Interviewer: The binder covers a largely helical patch, with adjoining loops, on an SMI1/KNR4 family protein from Flavobacteriaceae. It is a nanobody, numbered sequentially along its chain.

The target sequence: MKKLKLELSDESIKISDLNIFINEFDLRLPESYIDFILKNNGGYPNLTAYGNPYDDGLIVDSFYSVSLSDYRFNKDEVALLSSREIIRTHQIIEKNIPPYLYPFADDEGGAKFCLSMKDESFGKVFLVYLDGTYDEPTFISDSFSKFIETLEDVEKYENDF

The starting nanobody: QVQLVESGGGLVQAGGSLRLSCGASGTIDEVFLMGWYRQASGKQRELVASILINGGEDYADSVKGRFTISRDNAKNTVYLQMNSLKPEDTAVYYCKALADEDDGAEEYWGQGTQVTVSS

Folding the sequences together gives this model.
């Protein structure tokens, strides 16, 4: 079974910066995500399929980095986005991601994978579509760990077609 | 240099309660996360509960509603109040702390304290 690896990760985050980040936005994050981001500060996964993408599955495009900078890419290429940038854009300015959801990754279509920070659903993974097609976040997984463990190589499904 | 010391374990009947404590020895500038893990005989170590420096809590599903984690940032001490204990809670309980060191995050673990829940 292939192991999840991220390419083009950002510089490793320091605990002091992570502390500033969680206080800036009053974040409540599951331990499994903290362990993940400390080992891999965002990046492009080698395992992208969540379920069968040709049936009802999803494709993860990238995991956001955690950075105190507002800008993480050059003008000429797709760059690694930061959770801070997504929070500022979509929860503070545009207000189209509910404030109890922490965005951690993009799907291939630009929808946002999020972790719930509220008690009732803490640590569950939801997908938020920003185009207004859905009124409510879509439930994806019971936990960040389960979400990660479900990711597979998309080639697994291409051979079946 | 930095050491975590657990206390409060023991033998208790099902339905009973225990309170675990874990304090850090030595000087730590910033303990970002403190938590409790457990390992039952023949099983892998698993998260029980963790708490961030800002108070954000995380619980395993198997203990949610029964266990409460708390911390005293001034003393770098974490507590686990365990209520409505069941035989399946029997395990060695380990304290964890995640803190800065010179060049990055450092993970600290205690030696463990036994909790045994009899039927």

How do they meet?

Designer: These structures and binding effects, however plausible, are only predictions. Binder Phe32 in CDR1 lies against target Ile15, Leu18, Asn19, Ile22 and Ile34. CDR2 runs past target Leu27 to Glu31, while CDR3 covers target Ile15 and pairs Lys96 with target Glu31 and Asp35. This design is our first reference.

Interviewer: Do Ile53 to Val, Glu57 to Thr, Asp100 to Glu and Ala105 to Pro give the target a stronger partner?

Designer: No, a much weaker one is predicted. Glu100 lacks the aspartate's hydrogen bonds to the backbone of target Ile15 and Ser16, although Pro105 gains target Leu38. The lost bonds may contribute, but no substitution is isolated.

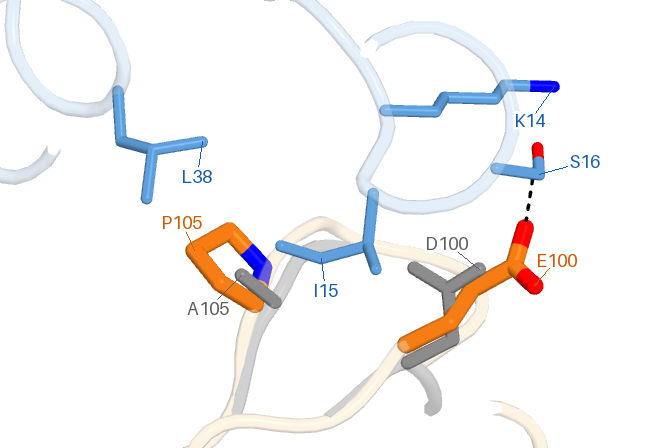
Asp100 to Glu and Ala105 to Pro near target Ile15, Ser16 and Leu38, with old side chains gray, new ones orange and target residues blue. Dashes in these pictures mark polar contacts in a single prediction; the discussion ignores those that don't recur across predictions.

Interviewer: Do Phe32 to Pro, Ser50 to Ile, Gly56 to Pro and Ala105 to Ser disrupt association?

Designer: No, predicted association is about unchanged. The binder shifts, and Pro32 reaches only target Ile15 and Ser16. New hydrogen bonds, from Ser105 to target Ile15's backbone and Asn54 to target Asn23, may compensate. The reference stays.

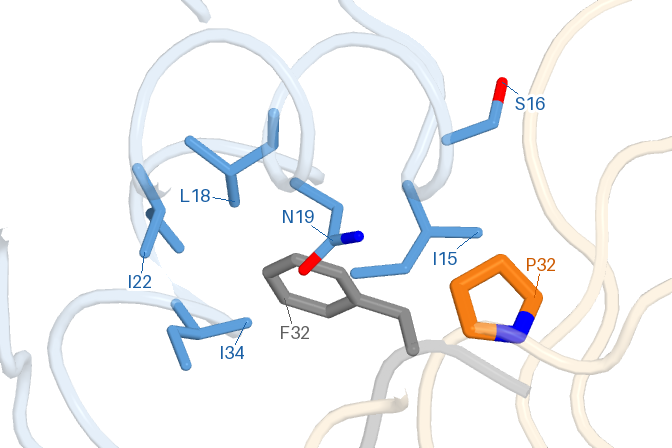
Phe32 to Pro near target Ile15, Leu18, Ile22 and Ile34.

Interviewer: Is the binder worse after Glu57 to Thr, Asp58 to Glu, Asp100 to Glu and Ala105 to Pro?

Designer: No, it is predicted to bind better, and becomes the reference. Thr57 keeps the backbone hydrogen bond to target Arg28. Glu58, like the aspartate, rests on target Pro30 and Phe122 and bonds to target Glu31's backbone. Glu100 retains the bond to target Ile15, and Pro105 adds target Leu38. Relative to the first variant, keeping Ile53, introducing Glu58 or both make the difference.

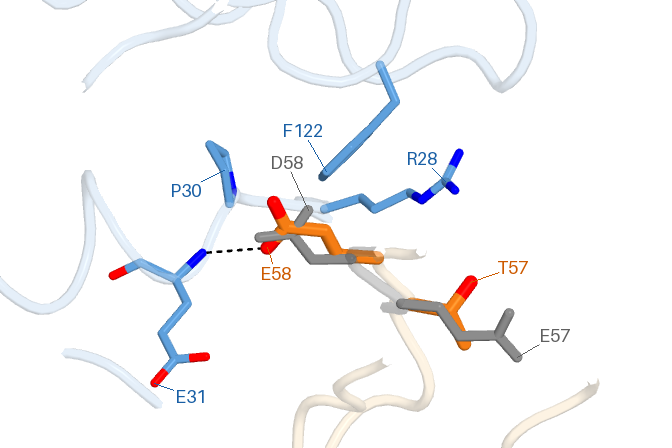
Asp58 to Glu and Glu57 to Thr near target Arg28, Pro30, Glu31 and Phe122.

Interviewer: Are Ser50 to Thr, Leu52 to Val, Gly56 to Leu and Glu58 to Asp a gain or a loss?

Designer: Seemingly a large loss, with no reliable complex predicted. In the reference, Leu52 meets target Ile22 and Ile34, which a shorter valine might struggle to reach.

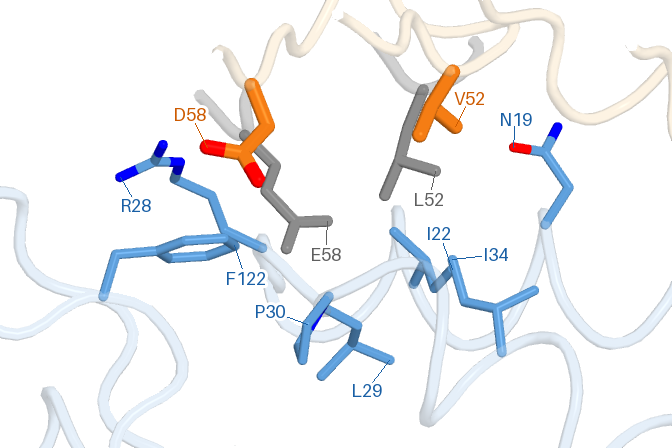
Glu58 to Asp and Leu52 to Val near target Ile22, Pro30, Ile34 and Phe122.

Interviewer: Do Ser50 to Gly and Leu52 to Lys make a stronger partner?

Designer: No, a far weaker one in the model, without a dependable placement. Ser50 only grazes target Glu31, so I suspect the charge that lysine brings to those two target isoleucines.

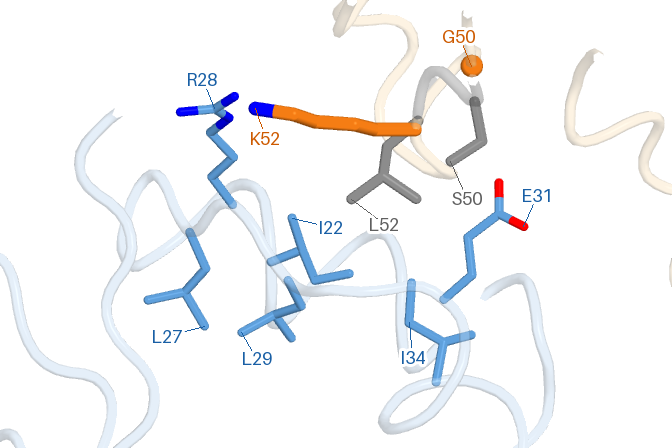
Leu52 to Lys and Ser50 to Gly near target Ile22, Glu31 and Ile34.

Interviewer: Do Glu30 to Leu, Phe32 to Ile, Gly56 to Gln and Pro105 to Val disrupt association?

Designer: Yes, severely, by prediction, and the binder's position is uncertain. Leucine cannot make Glu30's hydrogen bond to target Asn19, and isoleucine offers less surface than Phe32, but the cause is unresolved.

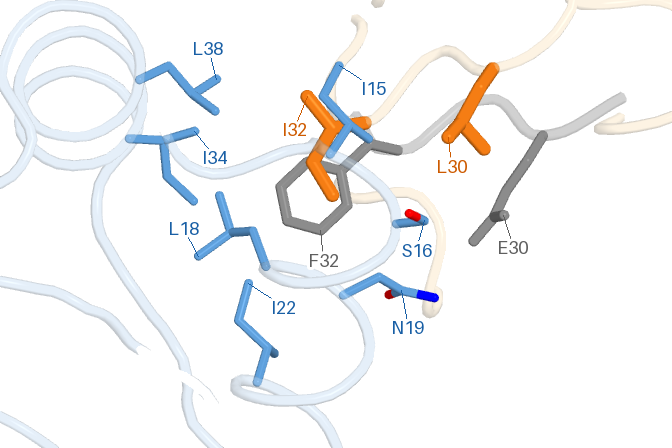
Phe32 to Ile and Glu30 to Leu near target Ile15, Asn19 and Ile22.

Interviewer: Is the binder worse after Ala99 to Leu and Gly104 to Glu?

Designer: No, predicted binding improves, and both carry into the new reference. Position 99 still only brushes target Ile15, and 104 makes no lasting contact. Nearby, however, Glu100 gains hydrogen bonds to target Ser16, and Asp103 settles against target Lys14. The substitutions may help by shaping CDR3, although Leu52 loses target Ile22 and Pro105 loses target Leu38.

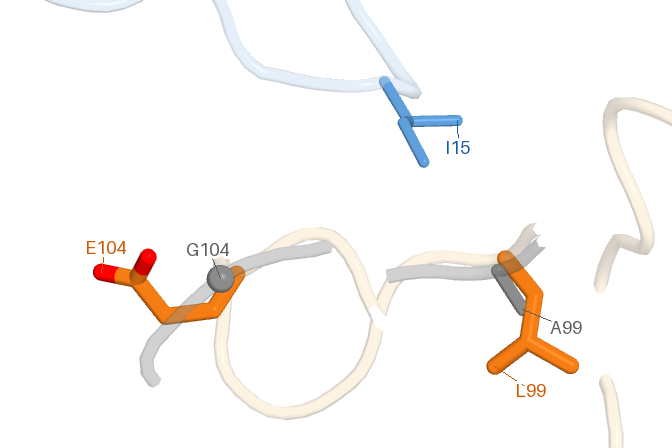
Ala99 to Leu and Gly104 to Glu, shown with target Ile15.

Interviewer: Gain or loss for Leu33 to Phe, Thr57 to Ile, Lys96 to Arg and Glu100 to Arg?

Designer: A heavy predicted loss, with no trustworthy complex. Arg100 reverses the charge of a side chain that accepts hydrogen bonds from target Ile15 and Ser16. Bulkier residues at 33 and 96 might also crowd target Glu31.

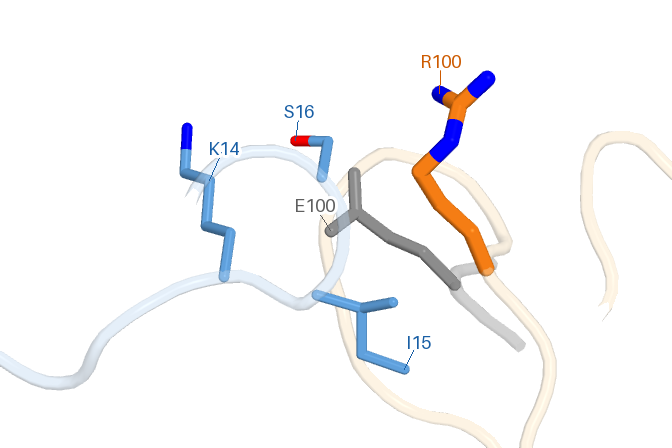
Glu100 to Arg near target Lys14, Ile15 and Ser16.

Interviewer: Do Phe32 to Leu and Asp103 to Glu give the target a stronger partner?

Designer: No, a weaker one is expected. Leu32 keeps target Ile15 and Leu18 but loses Asn19, Ile22 and Ile34, while Glu103 scarcely reaches target Lys14. Either loss could matter.

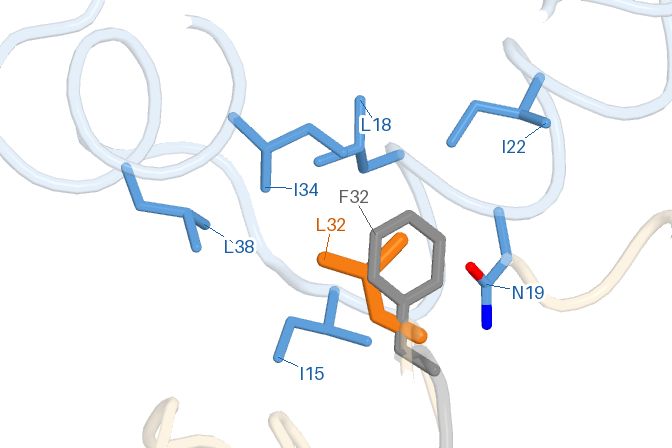
Phe32 to Leu near target Ile15, Leu18, Asn19, Ile22 and Ile34.

Interviewer: Do Phe32 to Trp and Leu98 to Met disrupt association?

Designer: Yes, sharply, in the prediction. Trp32 keeps the phenylalanine's partners and adds a hydrogen bond to target Asn19, while Met98 still meets target Ile15. Those contacts don't explain it, but Asn54 leaves target Ile22 and Leu27, so the larger ring may displace CDR2.

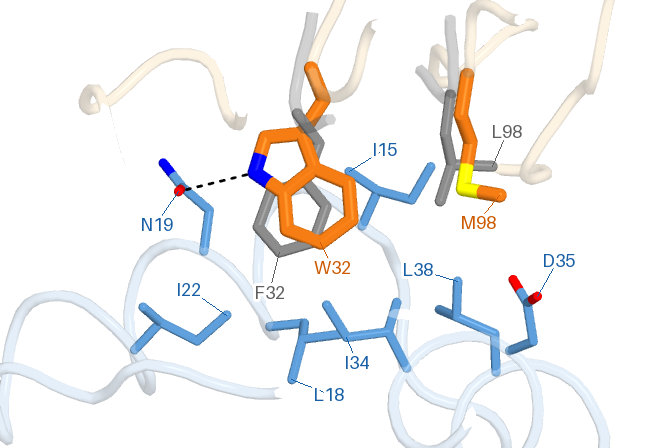
Phe32 to Trp and Leu98 to Met near target Ile15, Asn19 and Ile22.

Interviewer: Is the binder worse after Glu30 to Asp, Leu98 to Phe, Leu99 to Phe and Asp103 to Ser?

Designer: Yes, it is predicted to bind far worse. Phe98 adds target Leu38, Ser103 loosens contact with target Lys14, and contacts at 30 and 99 hardly change. That scarcely accounts for so large a drop.

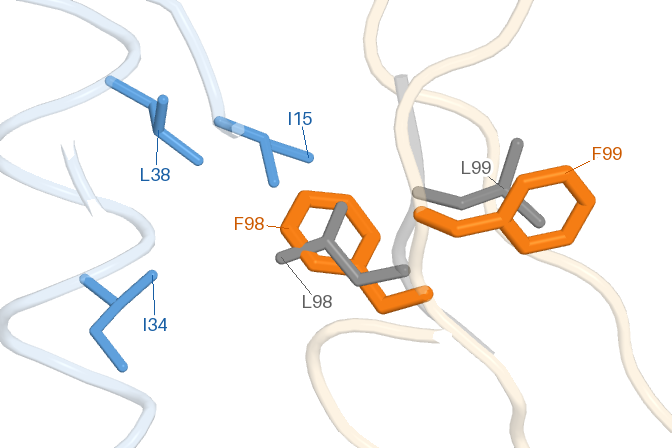
Leu98 to Phe and Leu99 to Phe near target Ile15, Ile34 and Leu38.

Interviewer: Are Leu98 to Tyr and Glu100 to Phe a gain or a loss?

Designer: The model suggests a loss. Tyr98 adds target Leu38 and a hydrogen bond to target Asp35. Phe100 lies against target Ile15 and Ser16 but cannot reproduce the glutamate's hydrogen bonds, and Asn54 again leaves target Ile22 and Leu27. The extra packing apparently falls short.

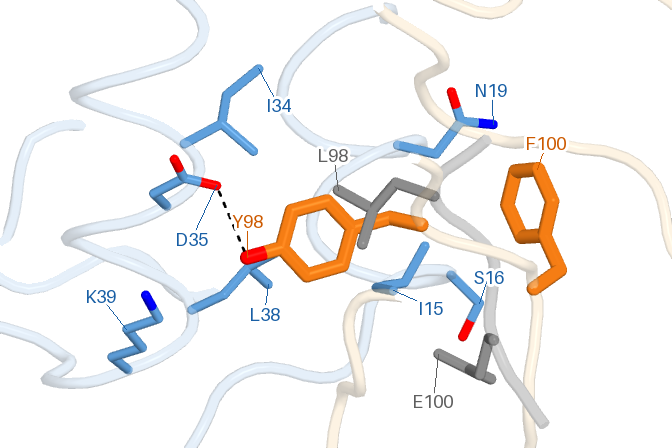
Glu100 to Phe and Leu98 to Tyr near target Ile15, Ser16, Asp35 and Leu38.

Interviewer: Do Phe32 to Pro, Ile53 to Pro, Leu98 to Ile and Asp103 to Glu make a stronger partner?

Designer: No, a much weaker one is computed. Pro32 and Glu103 have no stable contacts, and packing around target Glu31 thins, though Pro53 gains target Asn19 and Ile98 gains target Leu38. The earlier Pro32 variant held level, so its surroundings probably matter.

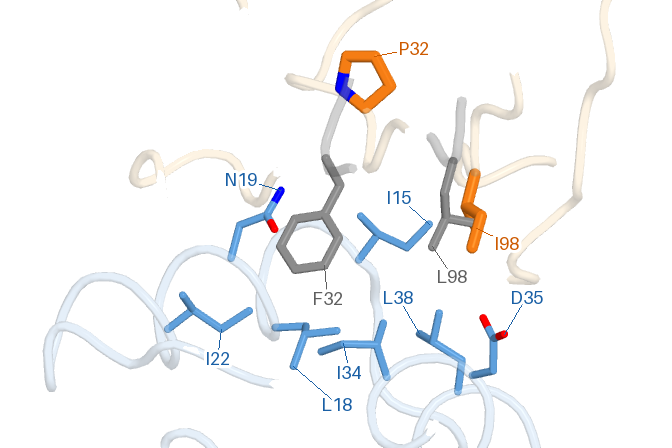
Phe32 to Pro and Leu98 to Ile near target Ile15, Ile22, Ile34 and Leu38.

Interviewer: Do Phe32 to Gln and Leu99 to Phe disrupt association?

Designer: Yes, predicted association suffers greatly. Gln32 keeps only target Ile15 and Asn19, and Phe99 remains peripheral. A polar amide probably suits this greasy patch poorly, though the substitutions aren't separated.

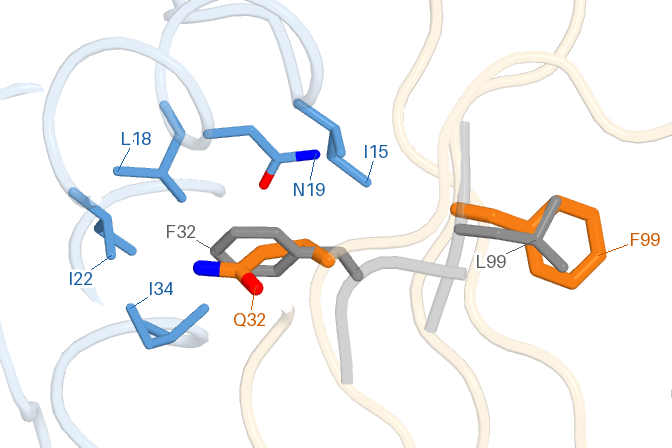
Phe32 to Gln and Leu99 to Phe near target Ile15, Leu18, Ile22 and Ile34.

Interviewer: Is the binder worse after Phe32 to Tyr, Ile53 to Leu, Asn54 to Ser and Leu98 to Phe?

Designer: Yes, far worse by prediction, with no credible placement. Tyrosine may push a hydroxyl into the hydrophobic patch, and serine may be too short for Asn54's bond to target Leu27.

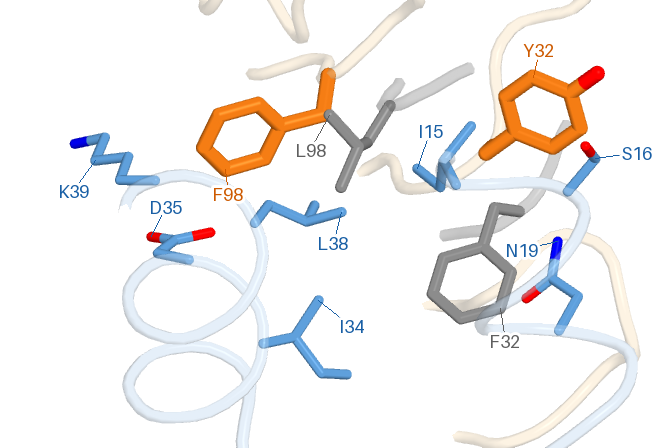
Phe32 to Tyr and Leu98 to Phe near target Ile15, Asn19, Ile34 and Leu38.

Interviewer: Gain or loss for Gly56 to Ile and Thr57 to Asp?

Designer: A predicted loss. Ile56 now presses on target Arg28, and Asp57 preserves the backbone bond to it. But Phe32 loses target Leu18 and Ile22, suggesting that changes in CDR2 can unseat CDR1.

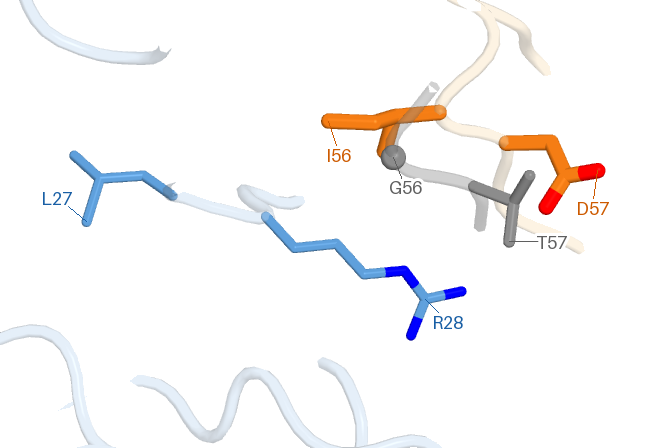
Thr57 to Asp and Gly56 to Ile near target Leu27 and Arg28.

Interviewer: Do Glu30 to Asp, Leu98 to Lys, Glu100 to Met and Asp103 to Phe make a stronger partner?

Designer: No, a weaker one is predicted. Lys98 trades packing on target Ile15 for a salt bridge with target Asp35. Met100 lacks the glutamate's hydrogen bonds, Phe103 leaves target Lys14, and Asp30 stays unengaged. The new bridge seems insufficient compensation.

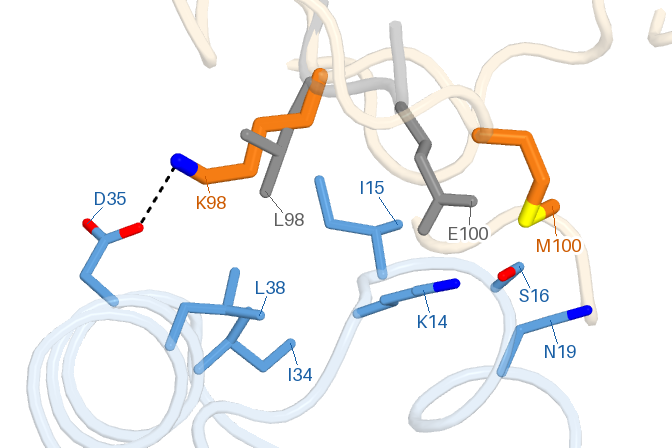
Glu100 to Met and Leu98 to Lys near target Ile15, Ser16 and Asp35.

Interviewer: Which design comes out best overall?

Designer: The reference carrying Thr57, Glu58, Leu99, Glu100, Glu104 and Pro105, predicted to bind far better than the start.

Its sequence: QVQLVESGGGLVQAGGSLRLSCGASGTIDEVFLMGWYRQASGKQRELVASILINGGTEYADSVKGRFTISRDNAKNTVYLQMNSLKPEDTAVYYCKALLEEDDEPEEYWGQGTQVTVSS

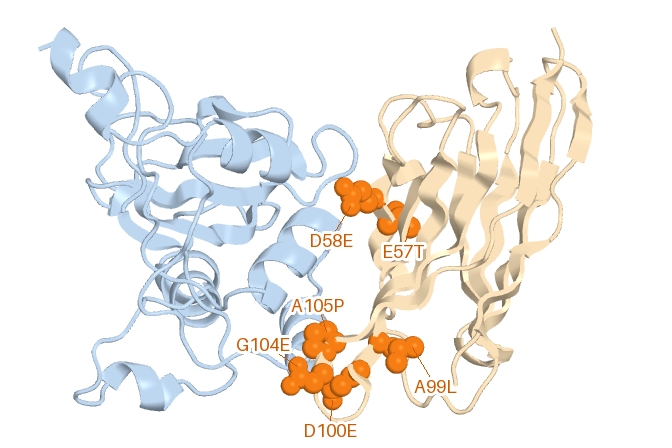
The final complex, target pale blue and binder pale orange, with side chains that differ from the start as orange spheres.

Interviewer: What does this target want from a binder?

Designer: The predictions favor hydrophobic side chains of the right size: Phe32 across target Ile15, Leu18, Ile22 and Ile34, Leu52 on target Ile34, and Leu98 and Pro105 on target Ile15. Around them, they favor hydrogen bonds to the target's backbone, from Asn54 to Leu27, the main chain at 57 to Arg28, Glu58 to Glu31, and Glu100 to Ile15 and Ser16. Binder Leu33, Tyr37 and Lys96 surround target Glu31, and binder Asp103 meets target Lys14.

They disfavor variants that put larger or polar residues at 32, shorten or charge 52, enlarge 98 or remove the acid at 100. Since these substitutions come in groups, each warning is an inference, but added contacts repeatedly fail to improve predicted binding when existing ones slip.